# Reshaping an antibody interface on an ArsR family regulator

The surface this antibody Fv covers is a patch of helices and loops on an ArsR family transcriptional regulator from Gammaproteobacteria. One side is acidic and faces the heavy chain (HC). The other presents arginines to the light chain (LC), and a loop proline lies between them.

Target sequence: MMSPTEFFKTLSDATRLRCLFLLSQCKSLCVCDFMEILDAPQSRISRHFKYLRDAGLVTDERKDQWVHYRINPELAPQWRDMLKQNMNHIRGQQPFVDDLARLKVYLERGCC

Starting design: VH: QVQLQESGPGLVKPSETLSLTCTVSGFSVSGYYLHWVRQAPGKGLEWLGVILVSGRTKYNTPFTSRLTISVDTSKNQFSLKLSSVTAADTAVYYCARETSEGLYHWGQGTLVTVSS VL: EIVLTQSPDFQSVTPKEKVTITCRASQSVEEFLHWYQQKPDQSPKLLIKHADELISGIPSRFSGSGSGTDFTLTINSLEAEDAATYYCQQDEEYPFTFGQGTKLEIK

Predicted starting complex, target first:
């Protein structure tokens, strides 16, 4: 398990925080969902998920031609509770308001 | 076995529209970000644009008024149209598929010459 | 857009020598900088992803370093087959951009 310093350092990146926020709103999402919603290249999204996975915050699985991510179900309770509270507090702030709106429109297309 | 292959006319007259098709195998065009890149003879690589899974496109700034990238899912192809061409558009044109490692899969390229 | 400037534009090199090519970005691209090799009449071939990660199957004499705005590709012991043009490319954001290229020739 990564040290507390590395854990918080991992959370301090804008892209990674937005990815975690989106995962808090949906059971799992594919890399393509993040690319479309965040308007970011695949290399950038995949790299940030490597950092999230190495920190133990997310897990992945390949279901089809894409990797799917979710919040790590084995995450220690204190970290899980902290993430949950943080996501609840930030959902009313930009860019998370816009991200959530884009997620809702995007999911109506059936990608997730 | 991911493969991409460009095809189209090798010669296009000035002011006409350059039209190319990329035929792919080993994957579905509807599932990936698909790119066009070109290289004028003796020059460097120039990114032209990408079509997203949603059908949205992003074009390099100099080409926004002339470039169209589209997908034909029934033929598993995507295409490029570049209008109002000049000699400056003479180049080898490549199609490429975006991956987590960047532009990893490339076609072999096709030369298009713009000449009277 | 993000401009990538390579140096040198051209270099004639002797086999076994160490070769260094640089790439400078007009703004930070973090680690989202990649290196490609292109031989005459061939498509570009990805060598190094994310500034310093060697692609599987690429010889270990190739290495990369840097982050932010300044990046380096190194060939530690040049071989004749390494004669090619080398490009850096960023995908931190769209539009993707390439450096102008560095041509290496064997002499």
């Amino acid at each position: 398990m990564m040290s507390p310093t590395e854990f918080f350092k991992t959370l301090s990146d804008a892209t990674r925080l937005r990815c975690l926020f989106l995962l808090s709103q949906c059971k799992s999402l594919c890399v393509c969902d993040f690319m479309e919603i965040l308007d970011a290249p695949q290399s950038r999204i995949s790299r940030h998920f490597k950092y999230l996975r190495d920190a133990g915050l997310v897990t992945d699985e390949r279901k089809d031609q894409w990797v799917h991510y979710r919040i790590n179900p084995e995450l220690a309770p204190q970290w899980r509770d902290m993430l949950k509270q943080n996501m609840n507090h930030i959902r009313g702030q930009q860019p998370f308001v816009d991200d959530l709106a884009r997620l809702k429109v995007y999911l109506e297309r059936g990608c997730c | 076995q991911v493969q991409l292959q460009e095809s189209g006319p090798g010669l296009v007259k000035p002011s006409e529209t350059l039209s190319l098709t990329c035929t792919v195998s080993g994957f579905s065009v509807s599932g990936y970000y698909l790119h066009w890149v070109r290289q004028a003879p003796g020059k460097g690589l120039e990114w032209l644009g990408v079509i997203l899974v949603s059908g949205r496109t992003k074009y390099n700034t100099p080409f926004t008024s002339r470039l169209t990238i589209s997908v034909d899912t029934s033929k598993n192809q995507f295409s490029l149209k570049l209008s109002s061409v000049t000699a400056a558009d003479t180049a080898v044109y490549y199609c490429a598929r975006e991956t987590s490692e960047g532009l990893y899969h490339w076609g072999q390229g096709t030369l298009v010459t713009v000449s009277s | 857009e993000i401009v990538l400037t390579q140096s040198p534009d051209f270099q004639s090199v002797t086999p076994k020598e160490k070769v260094t090519i640089t790439c400078r970005a007009s703004q930070s691209v973090e680690e989202f900088l990649h290196w490609y090799q292109q031989k005459p009449d061939q498509s570009p071939k990805l060598l190094i992803k994310h500034a310093d990660e060697l692609i599987s199957g690429i010889p270990s004499r190739f290495s990369g370093s840097g982050s932010g705005t300044d990046f380096t590709l190194t060939i530690n012991s040049l071989e004749a087959e390494d004669a090619a043009t080398y490009y850096c490319q960023q995908d931190e954001e769209y539009p993707f951009t390439f450096g102008q290229g560095t041509k290496l020739e064997i002499k």

Binder residues carry the prefix HC or LC, and all others belong to the target. Numbering runs sequentially along each chain rather than following an antibody scheme. All structures and outcomes here are computed predictions, and experiments might show something different.

## Step 1. HC position 53

The HC substitution V to W at position 53 ranks about the same as the starting design, which remains the running best. In CDR-H2, valine only grazes target E36 and W66, whereas tryptophan lies against C32, E36, Y106 and C111. The broader contact brings no predicted benefit.

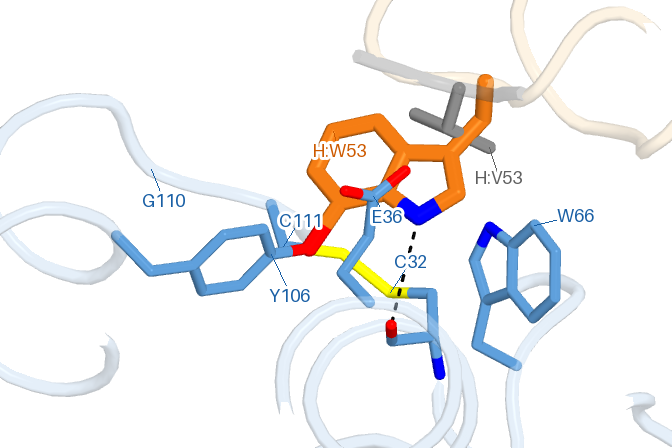
HC V to W at position 53, with the old side chain gray, the new one orange, and target residues including C32, E36, Y106 and C111 blue. Here and below, any dashes link polar atoms that lie close in one sampled model; the text goes by what most predictions agree on, which may be fewer bonds.

## Step 2. HC position 32 and LC position 31

Combining HC Y to F at position 32 with LC E to A at position 31 ranks worse, so neither is kept. HC F32 settles against Q65, but LC A31 loses the glutamate's salt bridge to R47 and hydrogen bond to Y51. That loss is a plausible cause, although the pairing prevents a firm assignment.

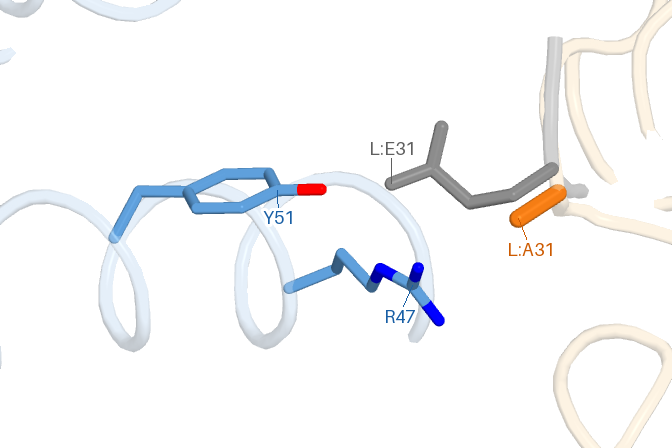
LC E to A at position 31, with target R47 and Y51.

## Step 3. HC position 54 and LC position 94

With HC S to Q at position 54 and LC Y to F at position 94, the design is predicted to bind worse and is set aside. Serine hydrogen-bonds to E36 through backbone and side chain, while the longer glutamine reaches Y106 and the G110 backbone instead. LC F94 still covers P41, so the lost E36 bonds seem the likelier cost.

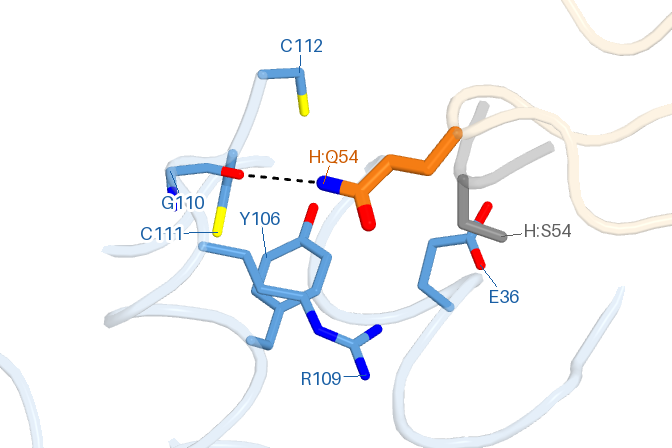
HC S to Q at position 54, with target E36, Y106 and G110.

## Step 4. HC position 100

Changing S to P at position 100 of the HC leaves the ranking essentially unchanged, and serine stays. Either residue rests against Q42, suggesting that this CDR-H3 contact does not need a hydroxyl.

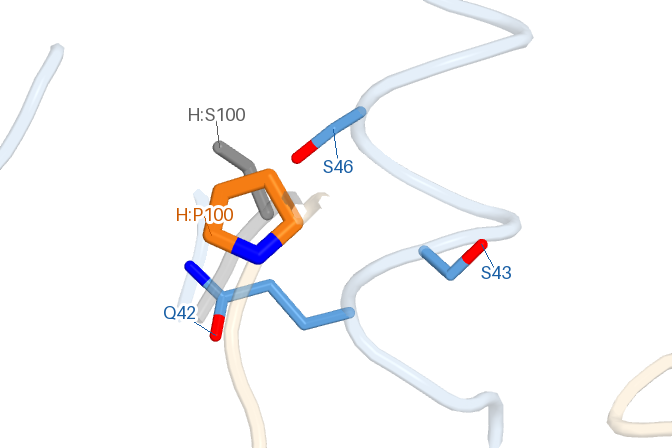
HC S to P at position 100, with target Q42, S43 and S46.

## Step 5. LC position 94

The LC substitution Y to W at position 94 ranks roughly level with the running best and is not adopted. Tryptophan preserves the contact with P41 and adds a hydrogen bond to the D39 backbone. Aromatic faces pair well with proline rings, and either side chain appears adequate.

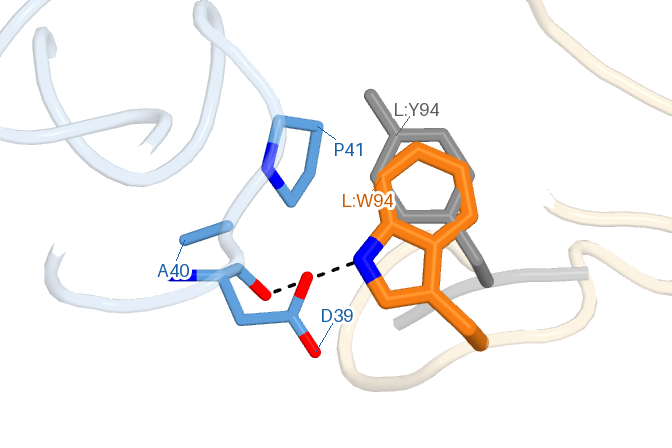
LC Y to W at position 94, with target D39, A40 and P41.

## Step 6. LC positions 31 and 50

Together, LC E to Y at position 31 and LC H to D at position 50 rank far worse and are discarded. Previously, LC E31 bonded to R47 and Y51, while LC H50 bonded to S43 and leaned on R47. The variant cannot be placed reliably on the target, so no new contacts are available to explain the drop.

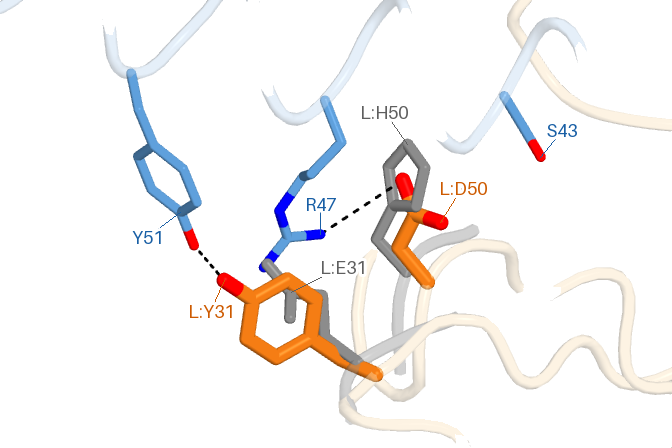
LC E to Y at position 31 and H to D at position 50, with target S43, R47 and Y51.

## Step 7. LC positions 92 and 94

The CDR-L3 pair E to Q at position 92 and Y to I at position 94 is predicted to destabilize the complex, and the running best stands. LC Q92 keeps its backbone hydrogen bond to R44 but lacks the salt bridge. LC I94 leaves P41 and merely brushes D39. Losing the aromatic ring may matter, but its effect is not isolated.

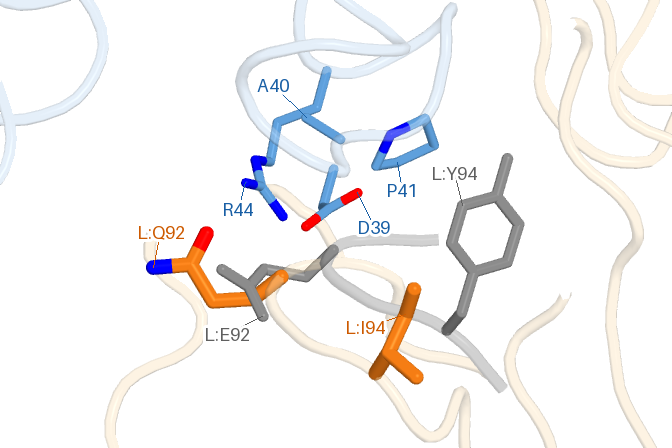
LC E to Q at position 92 and Y to I at position 94, with target D39, P41 and R44.

## Step 8. LC position 94

On its own, LC Y to P at position 94 ranks far worse, so tyrosine remains. No dependable model of the complex emerges. Proline removes the aromatic ring that covered P41 and restricts the backbone, which may distort CDR-L3.

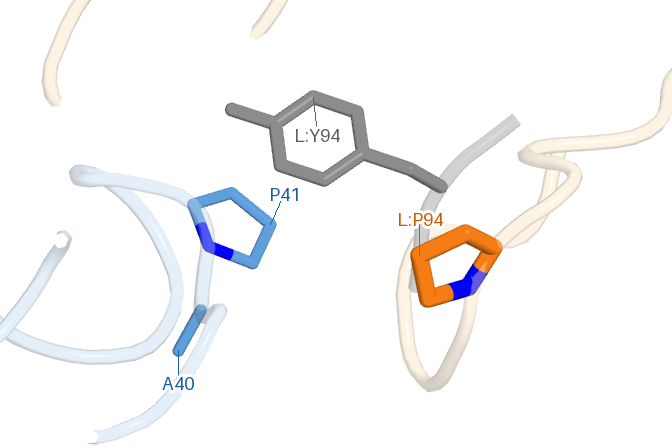
LC Y to P at position 94, with target A40 and P41.

## Step 9. LC position 32

The variant with LC F to W at position 32 is predicted to bind worse and is dropped. Tryptophan retains the contacts with R44 and R47 and adds H48. Its neighbors gain some contacts too, but LC H50 loses its hydrogen bond to S43, LC E92 its salt bridge to R44, and HC E98 its packing against Q42. The larger ring may unsettle the surrounding fit.

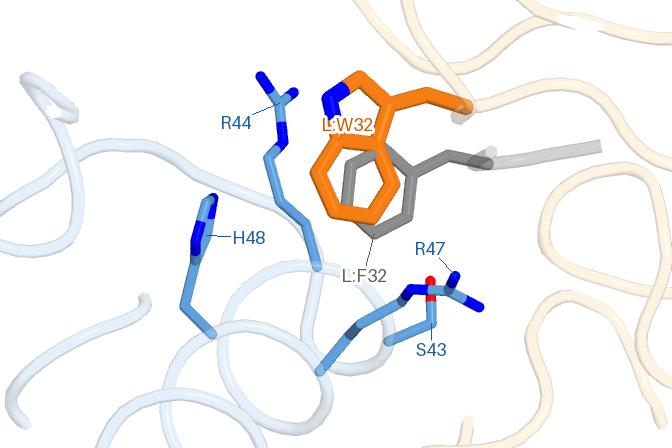
LC F to W at position 32, with target S43, R44, R47 and H48.

## Step 10. LC positions 30 and 96

Pairing LC E to Q at position 30 with LC F to H at position 96 ranks worse, and neither carries forward. Glutamine removes a negative charge near the acidic D13, which should be favorable. However, histidine scarcely reaches P41, where phenylalanine sat closely, and LC Y94 also loses that contact. Uncovering the proline probably outweighs any electrostatic relief.

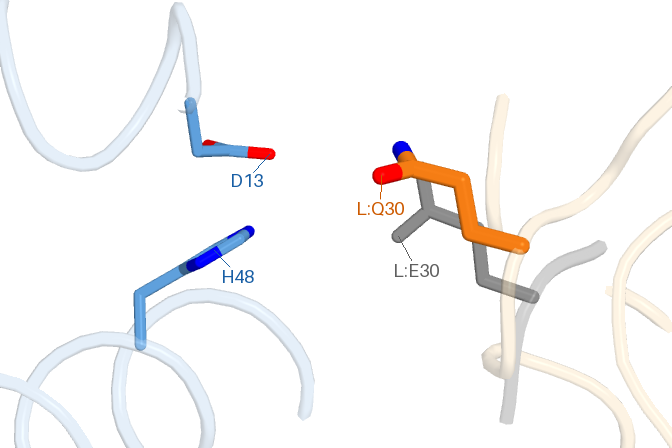
LC E to Q at position 30, with target D13 and H48.

## Step 11. HC positions 31 and 33

In CDR-H1, G to F at position 31 and Y to K at position 33 rank far worse and are rejected. In the running best, the HC G31 backbone bonds to W66, and HC Y33 lies against M35 while bonding to E36. The variant's placement is too uncertain to show whether added bulk, the missing tyrosine or both are responsible.

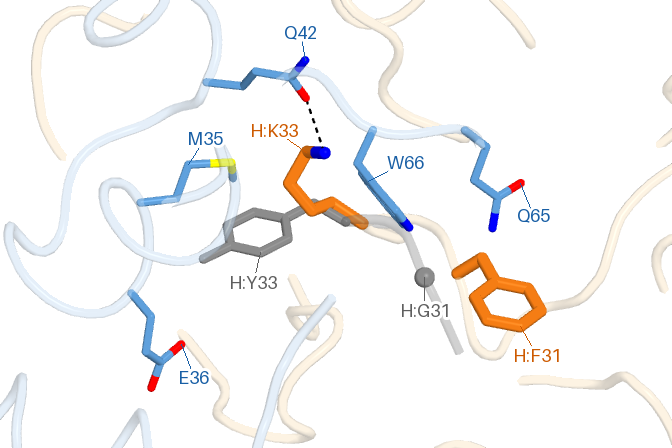
HC G to F at position 31 and Y to K at position 33, with target M35, E36, Q65 and W66.

## Step 12. HC position 31 and LC position 92

With HC G to N at position 31 and LC E to L at position 92, the design ranks better and becomes the running best. HC N31 exchanges the backbone bond to W66 for packing and a hydrogen bond with Q65. LC L92 keeps its backbone bond to R44 and replaces the salt bridge with close packing, which arginine's long hydrocarbon stem can accommodate. Either substitution, or both, could supply the gain.

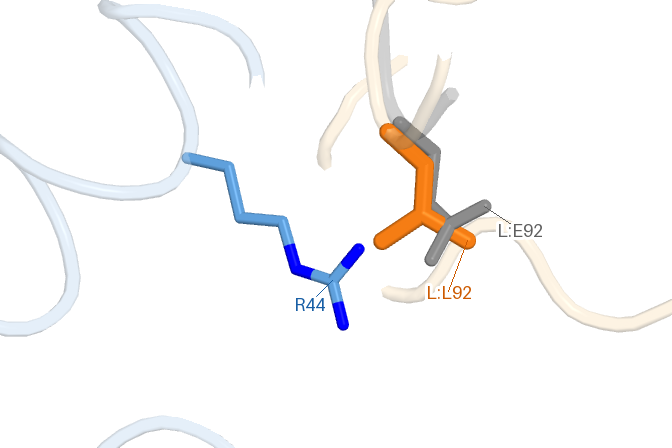
LC E to L at position 92, with target R44.

## Step 13. HC position 52

The HC substitution L to K at position 52 is predicted to stabilize the complex and joins the running best. Leucine rested against E36, whereas lysine forms a salt bridge with D39, which HC R56 relinquishes. A positive side chain apparently suits this acidic patch better than a hydrocarbon.

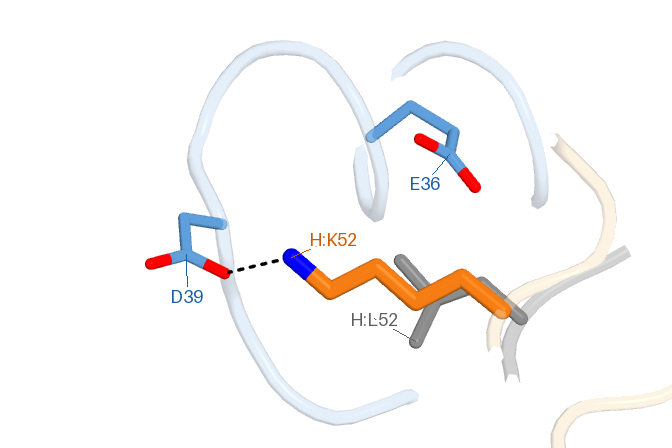
HC L to K at position 52, with target E36 and D39.

## Step 14. HC position 52

Changing K to Q at position 52 of the HC ranks worse, so lysine is retained. The D39 salt bridge disappears, and glutamine makes only glancing contact with E36 and D39. Taken with leucine, this suggests that the position needs charge rather than polarity alone.

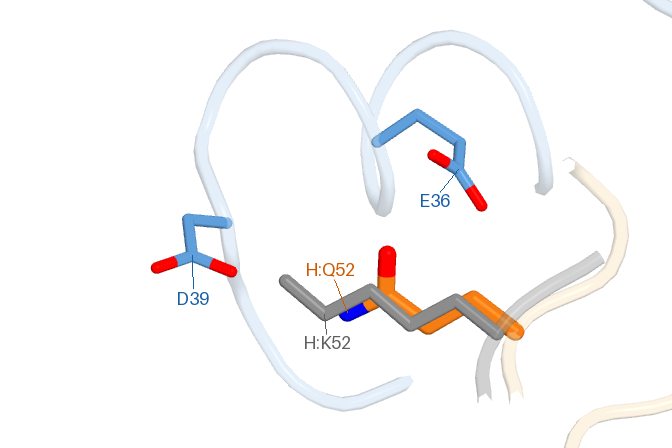
HC K to Q at position 52, with target E36 and D39.

## Step 15. HC position 33 and LC position 31

The combination of HC Y to F at position 33 and LC E to D at position 31 ranks far worse and is not kept. HC F33 still meets M35 but has no hydroxyl to bond with E36, and HC R56 loses its salt bridge there too. The shorter LC D31 holds R47 but no longer reaches Y51. Both substitutions are conservative, so the large joint penalty suggests that precise polar geometry matters.

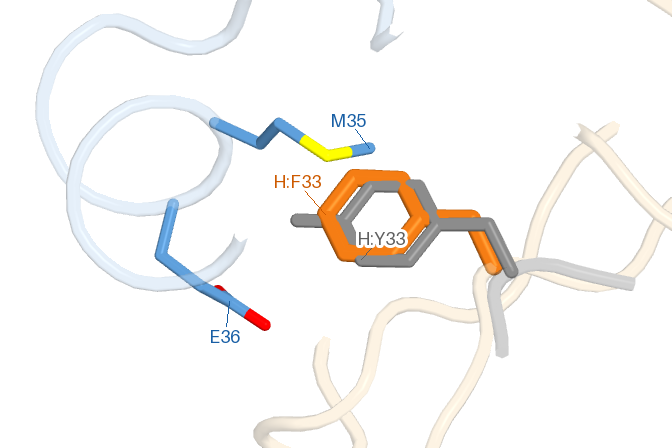
HC Y to F at position 33, with target M35 and E36.

## Step 16. HC position 104 and LC position 50

A design carrying HC Y to P at position 104 and LC H to Y at position 50 is predicted to bind better and becomes the running best. LC H50 by now only leans on R47, while tyrosine lies against both S43 and R47 and bonds to the S43 backbone. Nearby, LC E30 gains a hydrogen bond to H48, and LC E31 packs against R47. HC position 104 makes no lasting target contact before or after, though proline could contribute by shaping CDR-H3.

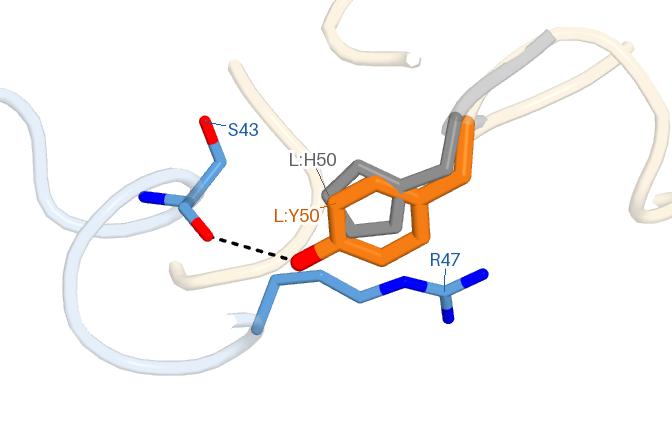
LC H to Y at position 50, with target S43 and R47.

## The resulting design

The overall best comes from step 16 and ranks far better than the start. It carries HC N31, HC K52, HC P104, LC Y50 and LC L92, and its interface is modelled with confidence.

Final design: VH: QVQLQESGPGLVKPSETLSLTCTVSGFSVSNYYLHWVRQAPGKGLEWLGVIKVSGRTKYNTPFTSRLTISVDTSKNQFSLKLSSVTAADTAVYYCARETSEGLPHWGQGTLVTVSS VL: EIVLTQSPDFQSVTPKEKVTITCRASQSVEEFLHWYQQKPDQSPKLLIKYADELISGIPSRFSGSGSGTDFTLTINSLEAEDAATYYCQQDLEYPFTFGQGTKLEIK

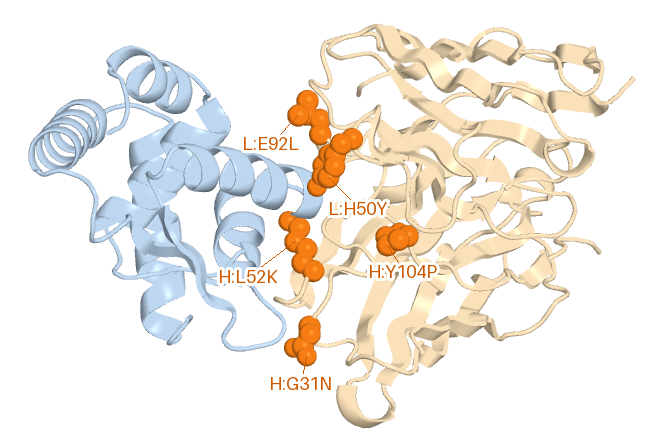
The whole final complex, with the target pale blue, the binder pale orange and side chains that differ from the start as orange spheres.

## What this target wants from a binder

At the acidic E36 and D39, the predictions favor positive charge and well-placed hydroxyls. HC K52 has the clearest support, alongside HC R56, HC K58, HC Y33 and HC S54. Around P41 they favor aromatic cover, from Y or W at LC position 94 and from LC F96.

Along the helix from S43 to Y51, the favored arrangement surrounds R47 with the acids LC E31 and LC E53 and the rings of LC F32 and LC Y50. Nonpolar LC L92 against R44 and the amide of HC N31 against Q65 are favored as a pair, as is LC Y50 with HC P104.

The predictions argue against proline at LC position 94, tryptophan at LC position 32 and neutral residues at HC position 52. Paired substitutions also caution against uncovering P41 or giving up hydrogen bonds to E36 and Y51. Extra contact from a larger side chain does not by itself improve predicted binding.